Designing a nanobody against an LprI family lysozyme inhibitor

A helical surface that mixes acidic, basic and oily side chains poses a chemical problem: a binder must displace water from nonpolar groups without leaving buried charges unpaired. Here that surface belongs to a lysozyme inhibitor LprI family protein from Xanthomonadales, possibly a single domain of it, and the binder is a nanobody. All structures and binding outcomes are computed predictions, not measurements.

Target sequence: MDTAIGDTEIEECASQDLSRADSALDLTYKATLATLDKMTSDGDKGAAEAKEQLIAAQRKWDDFRKSDCDVVFYLNVEGSIRIPETMKCMANHADHRRQQLQHLFD

Starting nanobody: QVQLVESGGGLVQAGGSLRLSCAASESILLFYSVGWFRQAPGPEREFVATIRGVVGETYYRNSVKGRFTISRDNAKNTVYLQMNNMKPEDTAVYYCAARTGSPSDDPEDYRYWGQGTQVTVSS

Backbone model:
Amino acid sequence: MDTAIGDTEIEECASQDLSRADSALDLTYKATLATLDKMTSDGDKGAAEAKEQLIAAQRKWDDFRKSDCDVVFYLNVEGSIRIPETMKCMANHADHRRQQLQHLFD
Amino acid sequence: QVQLVESGGGLVQAGGSLRLSCAASESILLFYSVGWFRQAPGPEREFVATIRGVVGETYYRNSVKGRFTISRDNAKNTVYLQMNNMKPEDTAVYYCAARTGSPSDDPEDYRYWGQGTQVTVSS
């Protein structure tokens, strides 16, 4: 690389990693909803309510992630790492949530 | 928790311009992605444009690239959609939507939605 890496490039890298983590979670979440829909059509008595609770849980998780990572943002209020560290926080939350959903039917 | 209110819709002649606004009830531009979606007659909301809050990355549906520009004003906690060279095919109810984290072109990925604003392009 013939040029020095700046704050903008670090932020772009963090945003790409967050996008990867969010996309993976989005796919897993949609697959989980589809599995619950199939279970409902196959006669599972609880799957429809489980789907409603998952939708509610995902909204609450999304709000929690935002608030939790806001702590990171304000702890770095005067640092150049404020934005990349907050994005890293959000990506870690997304990867963890994806793993939770991947094991929901274990 | 997040309330979104669209404004700026109306009637415009083909080739004309409109600017839509999406005002948020709280600081939406800190790590929220905001998208504009539209619904013509039919069942589905169509992706138009999104912007990542803090970084400002923008993404557009191919059919609107070069004509529409999404932007934000952090001081006003507002996201804008500038629509230029409008065509009758752009006629729809336009919705703004928000999610935390990354932009997406899938309306199912968005948790918060405005009420919509009608845009009509006459020939």
């Amino acid at each position: 690389m013939d040029t020095a890496i700046g704050d903008t490039e670090i932020e772009e890298c963090a945003s790409q990693d967050l996008s990867r983590a969010d996309s993976a979670l989005d796919l897993t979440y949609k697959a989980t909803l589809a599995t619950l829909d199939k279970m409902t059509s196959d006669g599972d008595k609880g799957a429809a309510e489980a789907k409603e609770q998952l939708i509610a849980a995902q909204r609450k998780w999304d709000d929690f992630r935002k608030s939790d990572c806001d702590v990171v943002f304000y702890l770095n209020v005067e640092g150049s790492i404020r934005i990349p560290e907050t994005m890293k926080c959000m990506a870690n939350h997304a990867d963890h949530r994806r793993q939770q959903l991947q094991h929901l039917f274990d | 928790q997040v309330q979104l209110v669209e404004s700026g819709g109306g009637l415009v002649q083909a080739g004309g311009s409109l600017r839509l606004s999406c005002a948020a009830s709280e600081s939406i531009l800190l790590f929220y992605s905001v998208g504009w979606f539209r619904q013509a007659p039919g069942p589905e909301r169509e992706f138009v444009a999104t912007i990542r809050g803090v970084v400002g990355e923008t993404y557009y549906r191919n059919s609107v690239k070069g004509r529409f520009t999404i932007s934000r004003d952090n001081a006003k906690n507002t996201v804008y959609l500038q629509m230029n060279n409008m065509k009758p095919e752009d006629t729809a109810v336009y919705y703004c939507a928000a999610r935390t984290g990354s932009p997406s072109d899938d309306p199912e990925d968005y948790r918060y939605w405005g009420q919509g604003t009608q845009v009509t392009v006459s020939s």

Every change is in the nanobody, whose binding loops are CDR1, CDR2 and CDR3. Numbering is sequential along each chain. Each mutant is compared with the baseline, the best design so far.

Would Leu30→Phe, Phe31→Leu and Tyr112→His be a predicted gain or loss for binding?

Result: A loss. In the baseline, Leu30 and Phe31 both lie against target Phe73, Phe31 also covers target Ile83, Thr86 and Met90, and Tyr112 hydrogen-bonds to target Asp63. The mutant has no reliable modelled placement, but a smaller residue 31 may fill that largely nonpolar patch less well.

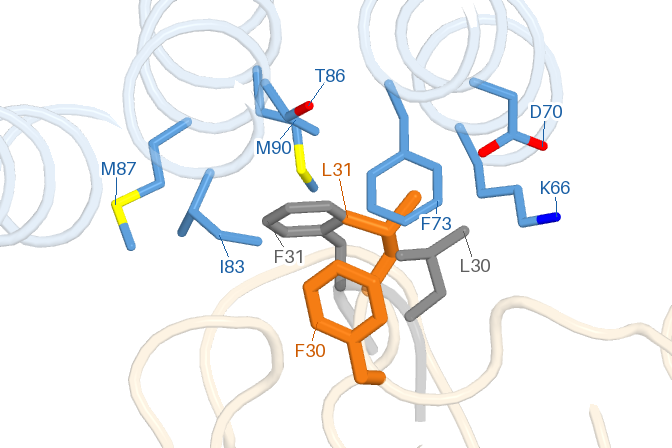
Phe31→Leu and Leu30→Phe near target Phe73, Ile83 and Met90, with old side chains gray, new ones orange and target residues blue. Here and below, any dashes link polar atoms that lie close in one sampled model; a bond that most other predictions lack is treated as absent in the text.

Is the mutant with Ser27→Ala, Arg99→Ile, Glu108→Arg and Tyr112→His predicted to bind more strongly?

Result: No, far more weakly, and its position on the target is uncertain. Isoleucine cannot keep Arg99's salt bridge to target Asp26, and Arg108 may bring positive charge near target Lys30. Tyr112's hydrogen bond is also at risk.

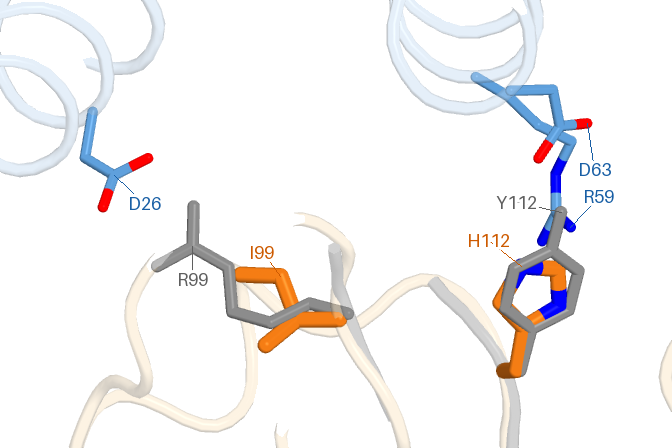
Tyr112→His and Arg99→Ile, laid onto the baseline pose beside target Asp26, Arg59 and Asp63.

What word describes the predicted effect of Leu30→Arg, Phe31→Trp and Gly101→Thr on binding?

Result: Decline, and a large one. No dependable complex emerges. Charge and extra bulk plausibly disrupt CDR1's packing on target Phe73, while threonine adds a branched side chain where glycine only grazes the target.

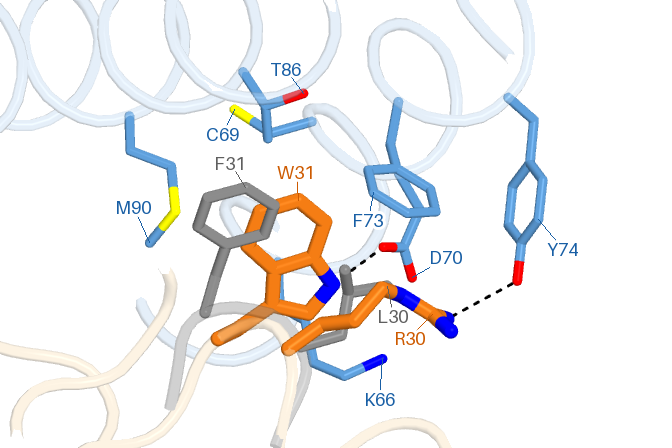
Phe31→Trp and Leu30→Arg with target Asp70, Phe73 and Met90.

Would Val54→Ile with Gly101→Trp be a computed gain or loss?

Result: A loss. Baseline Val54 rests on target Ile83 and Met87, and Gly101 skims target Leu18, Asp22, Arg65 and Met90. Both replacements need more room, but without a trustworthy structure the cause stays open.

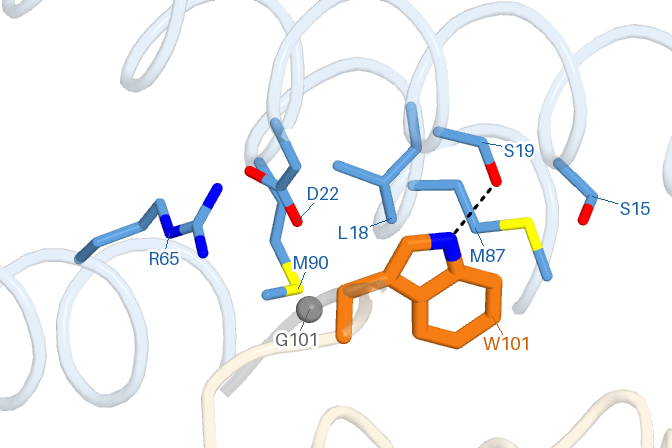
Gly101→Trp with target Leu18, Asp22, Arg65 and Met90.

Is the mutant with Val54→Ile, Glu57→Asp, Gly101→Trp and Arg111→Gln expected to be a stronger binder?

Result: Yes, stronger, and it becomes the baseline. Trp101 packs against target Ser15, Leu18, Asp22 and Met87 and hydrogen-bonds to Ser19. Ile54 keeps valine's partners, Asp57 makes no lasting contact, and Gln111 gains a hydrogen bond to target Asp63. The nanobody shifts, so Ile28 replaces Leu30 on target Phe73 and Arg99 loses its salt bridge. Only positions 57 and 111 differ from the previous mutant, so the value of the added bulk seems to depend on context.

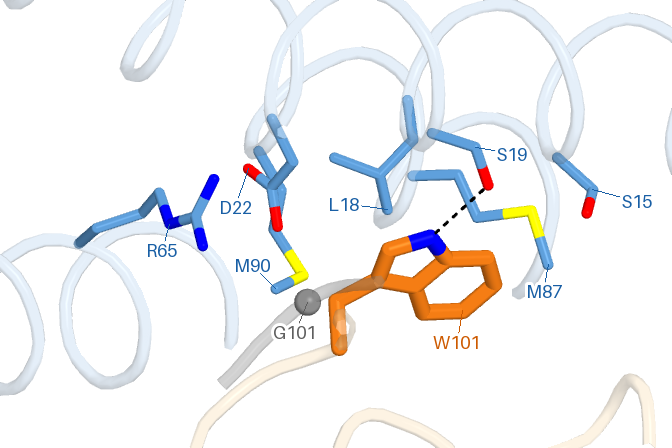
Gly101→Trp with target Ser15, Leu18, Ser19, Asp22 and Met87.

In brief, what is the predicted binding consequence of Leu30→Tyr and Tyr32→Glu?

Result: A steep decline. Leu30 only brushes target Ile83, whereas Tyr32 leans on target Lys66. Glutamate might pair with lysine, but lacks a ring to lie along its hydrocarbon stem. The mutant's placement is too uncertain to confirm this.

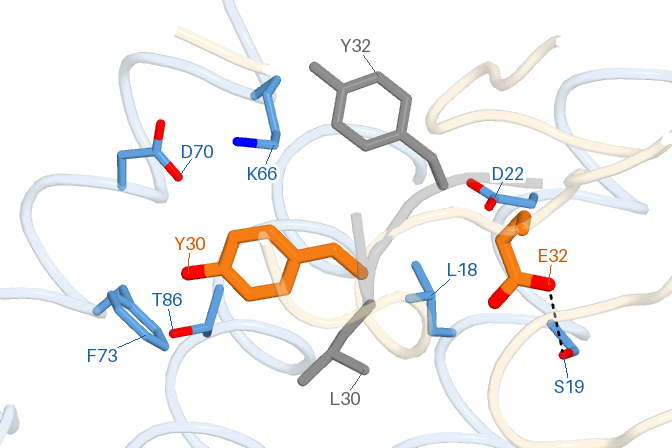
Leu30→Tyr and Tyr32→Glu with target Asp22, Lys66 and Phe73.

Would Tyr32→Asp, Glu108→Asp, Asp109→Gly and Tyr112→Ile be a modelled gain or loss?

Result: A large loss, with no settled binding mode. The changes remove the side chains that pack against target Lys66, pair with Lys30 and hydrogen-bond to Asp63. Glu108's backbone hydrogen bond with target Arg59 may suffer too.

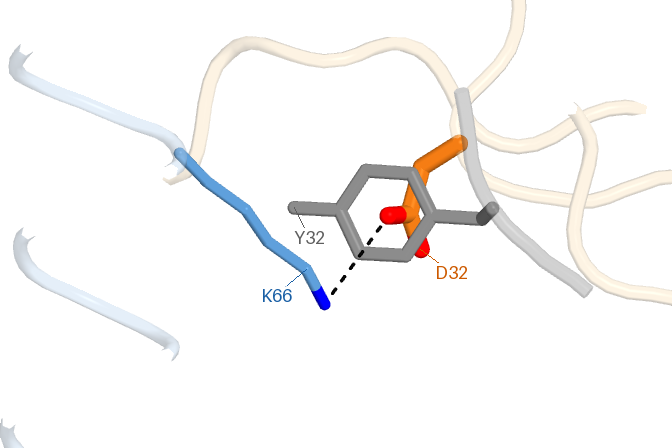
Tyr32→Asp with target Lys66.

Do Ser27→Leu, Val55→Ile and Gln111→Arg make a stronger predicted binder?

Result: Yes, and all three are carried forward. Leu27 reaches target Lys66, which serine does not, while residue 55 still only grazes target Ser15. The restored Arg111 forms a salt bridge with target Asp63 in place of a neutral hydrogen bond. Elsewhere, Arg99 regains target Asp26, though Phe31 and Tyr32 leave target Lys66 and Arg52 releases target Ser19. Better charge pairing probably contributes.

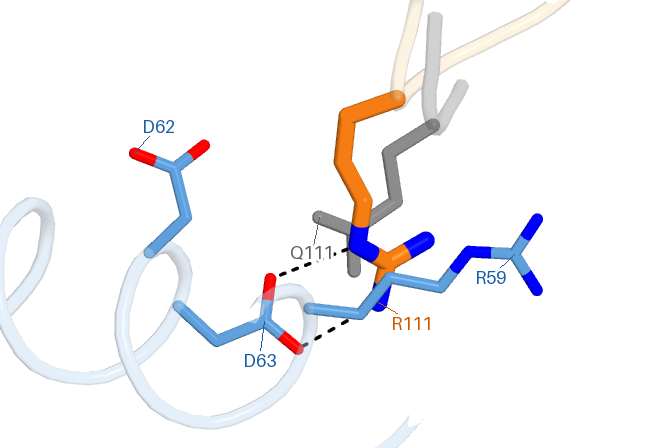
Gln111→Arg with target Arg59, Asp62 and Asp63.

What word sums up the computed effect of Leu30→Val and Phe31→Tyr?

Result: Decline, by a wide margin. Leu30 makes little contact, but Phe31 nestles among target Phe73, Ile83, Thr86, Met87 and Met90. Burying tyrosine's hydroxyl there may be costly, although the mutant cannot be placed reliably.

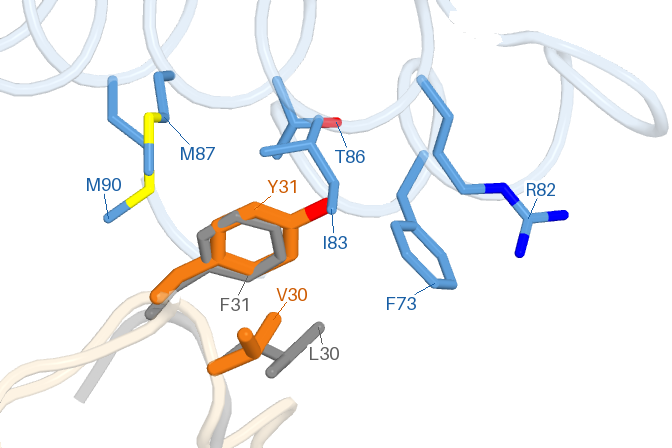
Phe31→Tyr and Leu30→Val with target Phe73, Ile83, Met87 and Met90.

Would Leu27→Ser, Val34→Met, Trp101→Gly and Ser102→Gly be a predicted gain or loss?

Result: A heavy loss, with no convincing complex. Gone are the leucine on target Lys66, the ring against target Leu18 and Met87, and the hydroxyl bonded to target Asp22. Val34 lies outside the interface, so any effect there is probably indirect.

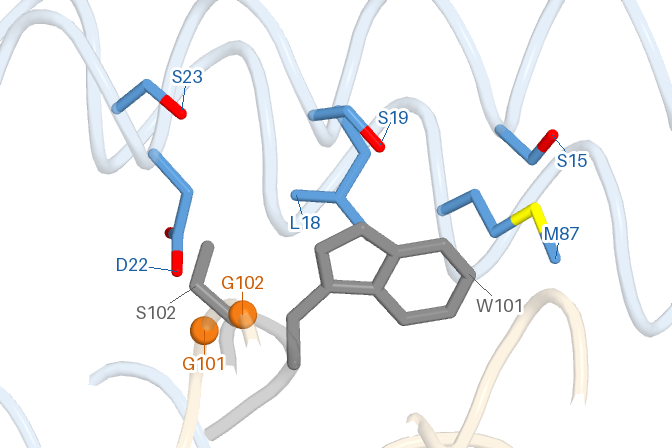
Trp101→Gly and Ser102→Gly, laid onto the baseline pose beside target Leu18, Asp22 and Met87.

Is stronger binding expected from Leu27→Ile, Leu30→Ile, Phe31→Asn and Asp109→Lys?

Result: No, much weaker binding. The geometry is unresolved, but polar asparagine seems a poor substitute for Phe31's ring, and Lys109 would turn an attraction to target Lys30 into repulsion. The effects of the isoleucines cannot be separated out.

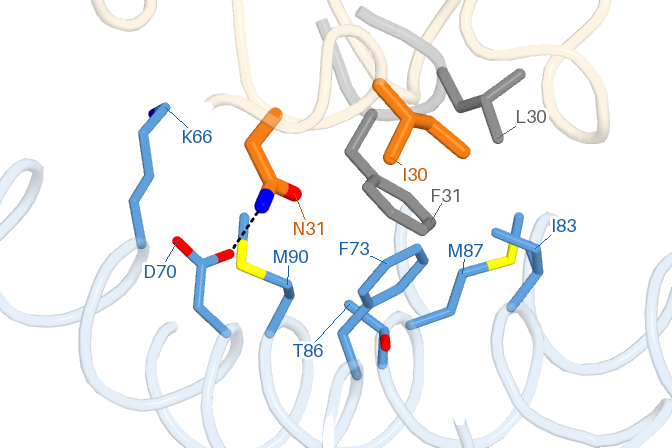
Phe31→Asn and Leu30→Ile with target Phe73, Ile83 and Met90.

What is the predicted consequence of Leu30→Ile and Trp101→Phe?

Result: Improvement. This mutant becomes the baseline. Ile30 packs against target Ile83, which leucine hardly reaches. Phe101 covers target Ser15, Leu18, Ser19 and Met87, with a backbone hydrogen bond to Asp22. Arg52 regains target Ser19, Tyr32 meets target Met90 and Ile55 settles on target Ser15, though Thr100 loses its bond to target Asp62. The smaller ring may let neighbouring loops close in, but neither change is tested alone.

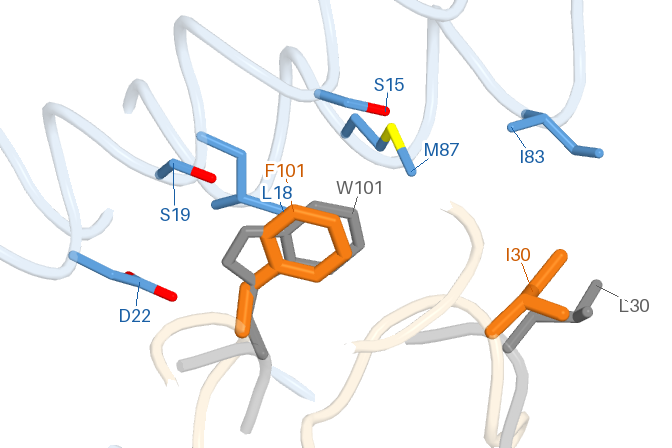
Trp101→Phe and Leu30→Ile with target Leu18, Ser19, Ile83 and Met87.

Would Ile28→Val, Arg99→His, Thr100→Ser and Phe101→Trp be a computed gain or loss?

Result: A large loss. Val28 keeps target Phe73 but loses Tyr74, His99 drops the salt bridge to target Asp26, and Trp101 packs only against target Leu18. A new hydrogen bond from Ser100 to target Asp63 apparently cannot compensate.

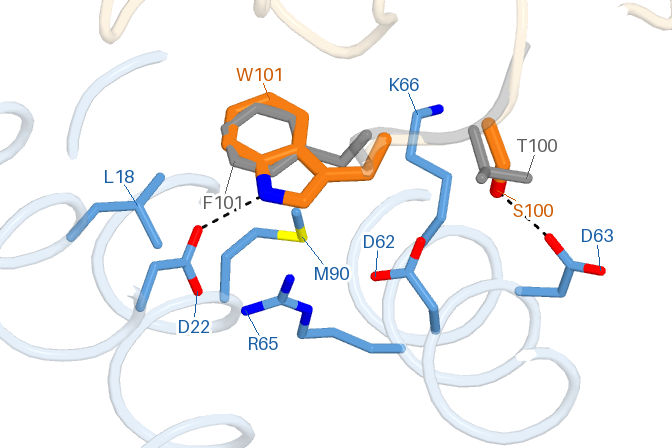
Phe101→Trp and Thr100→Ser near target Leu18, Asp22 and Asp63, with the baseline laid onto the new pose.

Is the mutant with Arg52→Tyr, Arg99→Tyr and Asp109→Gly a stronger binder in the model?

Result: No, a far weaker one. Tyr52 loses the hydrogen bond to target Ser19, Tyr99 merely brushes target Asp26, and Gly109 leaves target Lys30. Neutral replacements cannot form salt bridges, which probably explains part of the drop.

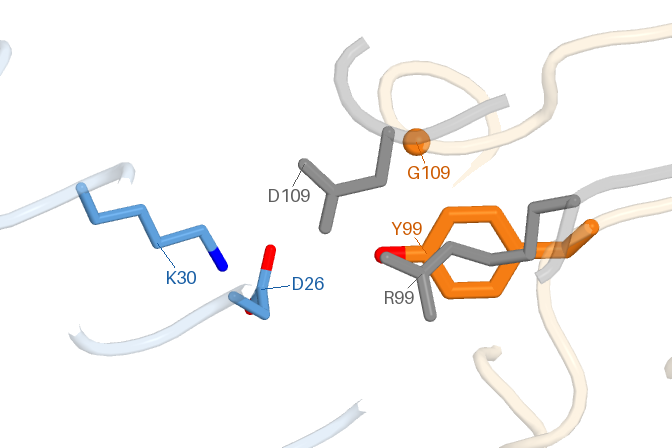
Arg99→Tyr and Asp109→Gly with target Asp26 and Lys30.

What word describes the expected effect of Arg52→Ile and Tyr112→Phe on binding?

Result: Decline. Ile52 cannot hydrogen-bond to target Ser19 as arginine does, and Phe112 lacks the hydroxyl that engages target Asp63. These polar target groups seem to prefer polar partners.

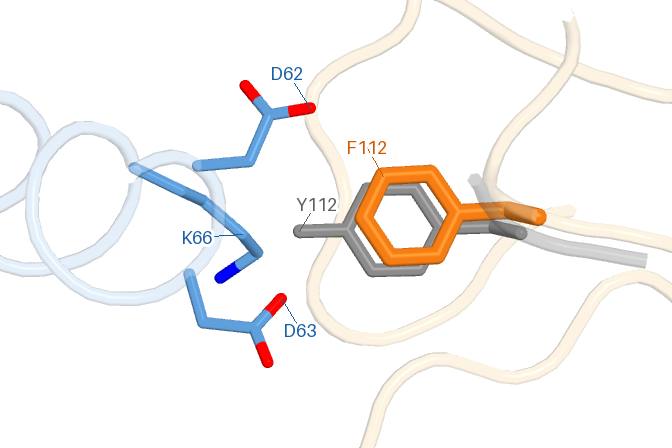
Tyr112→Phe with target Asp62, Asp63 and Lys66.

Would Gly53→Ser, Ile54→Gly, Ile55→Ala and Ser102→Gly be a predicted gain or loss?

Result: A severe loss. Residue 54 no longer packs against target Ile83 and Met87, residue 102 loses its hydrogen bonding to target Ser23, and Arg99's salt bridge breaks. Ser53 grazes target Ser15 and Ala55 makes a backbone hydrogen bond to it, seemingly a poor exchange.

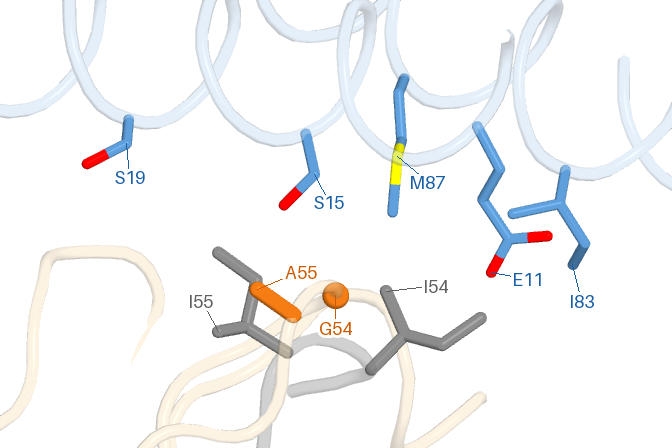
Ile54→Gly and Ile55→Ala with target Ser15, Ile83 and Met87.

Are Arg52→Ser and Tyr112→Phe predicted to strengthen binding?

Result: No, they are predicted to weaken it greatly. The hydrogen bonds from these positions to target Ser19 and Asp63 vanish again. Now Ile30 and Ile54 also lift off target Ile83, and Tyr32 off target Met90. Only residue 52 differs from the earlier Phe112 mutant, suggesting that serine supports the surrounding packing less well than isoleucine.

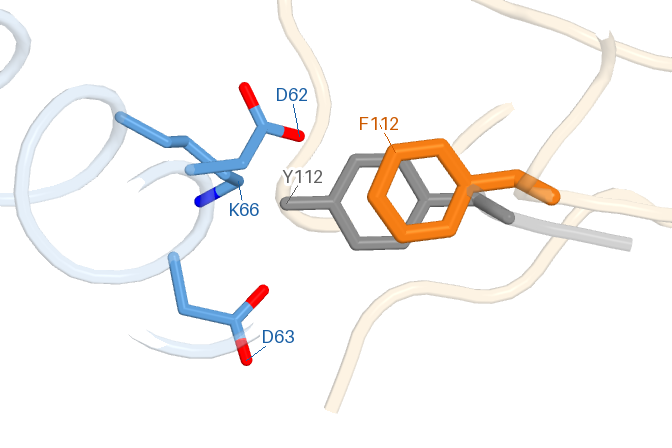
Tyr112→Phe beside target Asp62, Asp63 and Lys66.

The best design overall carries Ser27→Leu, Leu30→Ile, Val54→Ile, Val55→Ile, Glu57→Asp and Gly101→Phe. It is predicted to bind far better than the starting nanobody, with a confidently modelled interface.

Final nanobody: QVQLVESGGGLVQAGGSLRLSCAASELILIFYSVGWFRQAPGPEREFVATIRGIIGDTYYRNSVKGRFTISRDNAKNTVYLQMNNMKPEDTAVYYCAARTFSPSDDPEDYRYWGQGTQVTVSS

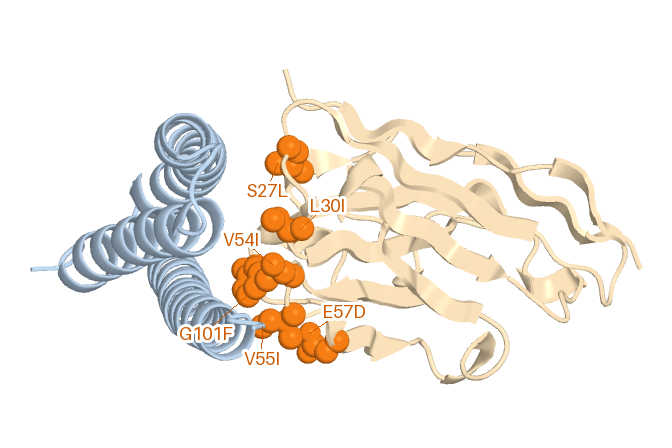
The final complex, with the target pale blue, the nanobody pale orange and side chains that differ from the start as orange spheres.

The predictions favor close-fitting nonpolar side chains over target Phe73, Ile83, Met87 and Met90: phenylalanine at binder position 31, supported by Tyr32 and isoleucines at 28, 30 and 54. In the best design, Phe101 extends that cover to target Leu18, and Leu27 rests on target Lys66.

Around this core they favor matched polar partners, with binder Arg99, Asp109 and Arg111 opposite target Asp26, Lys30 and Asp63, and binder Arg52, Ser102 and Tyr112 hydrogen-bonded to target Ser19, Ser23 and Asp63. They disfavor replacing Phe31, putting an acid at 32, removing those polar partners or trimming contact residues to glycine. Because every mutant combines changes, these preferences are inferred from recurring patterns.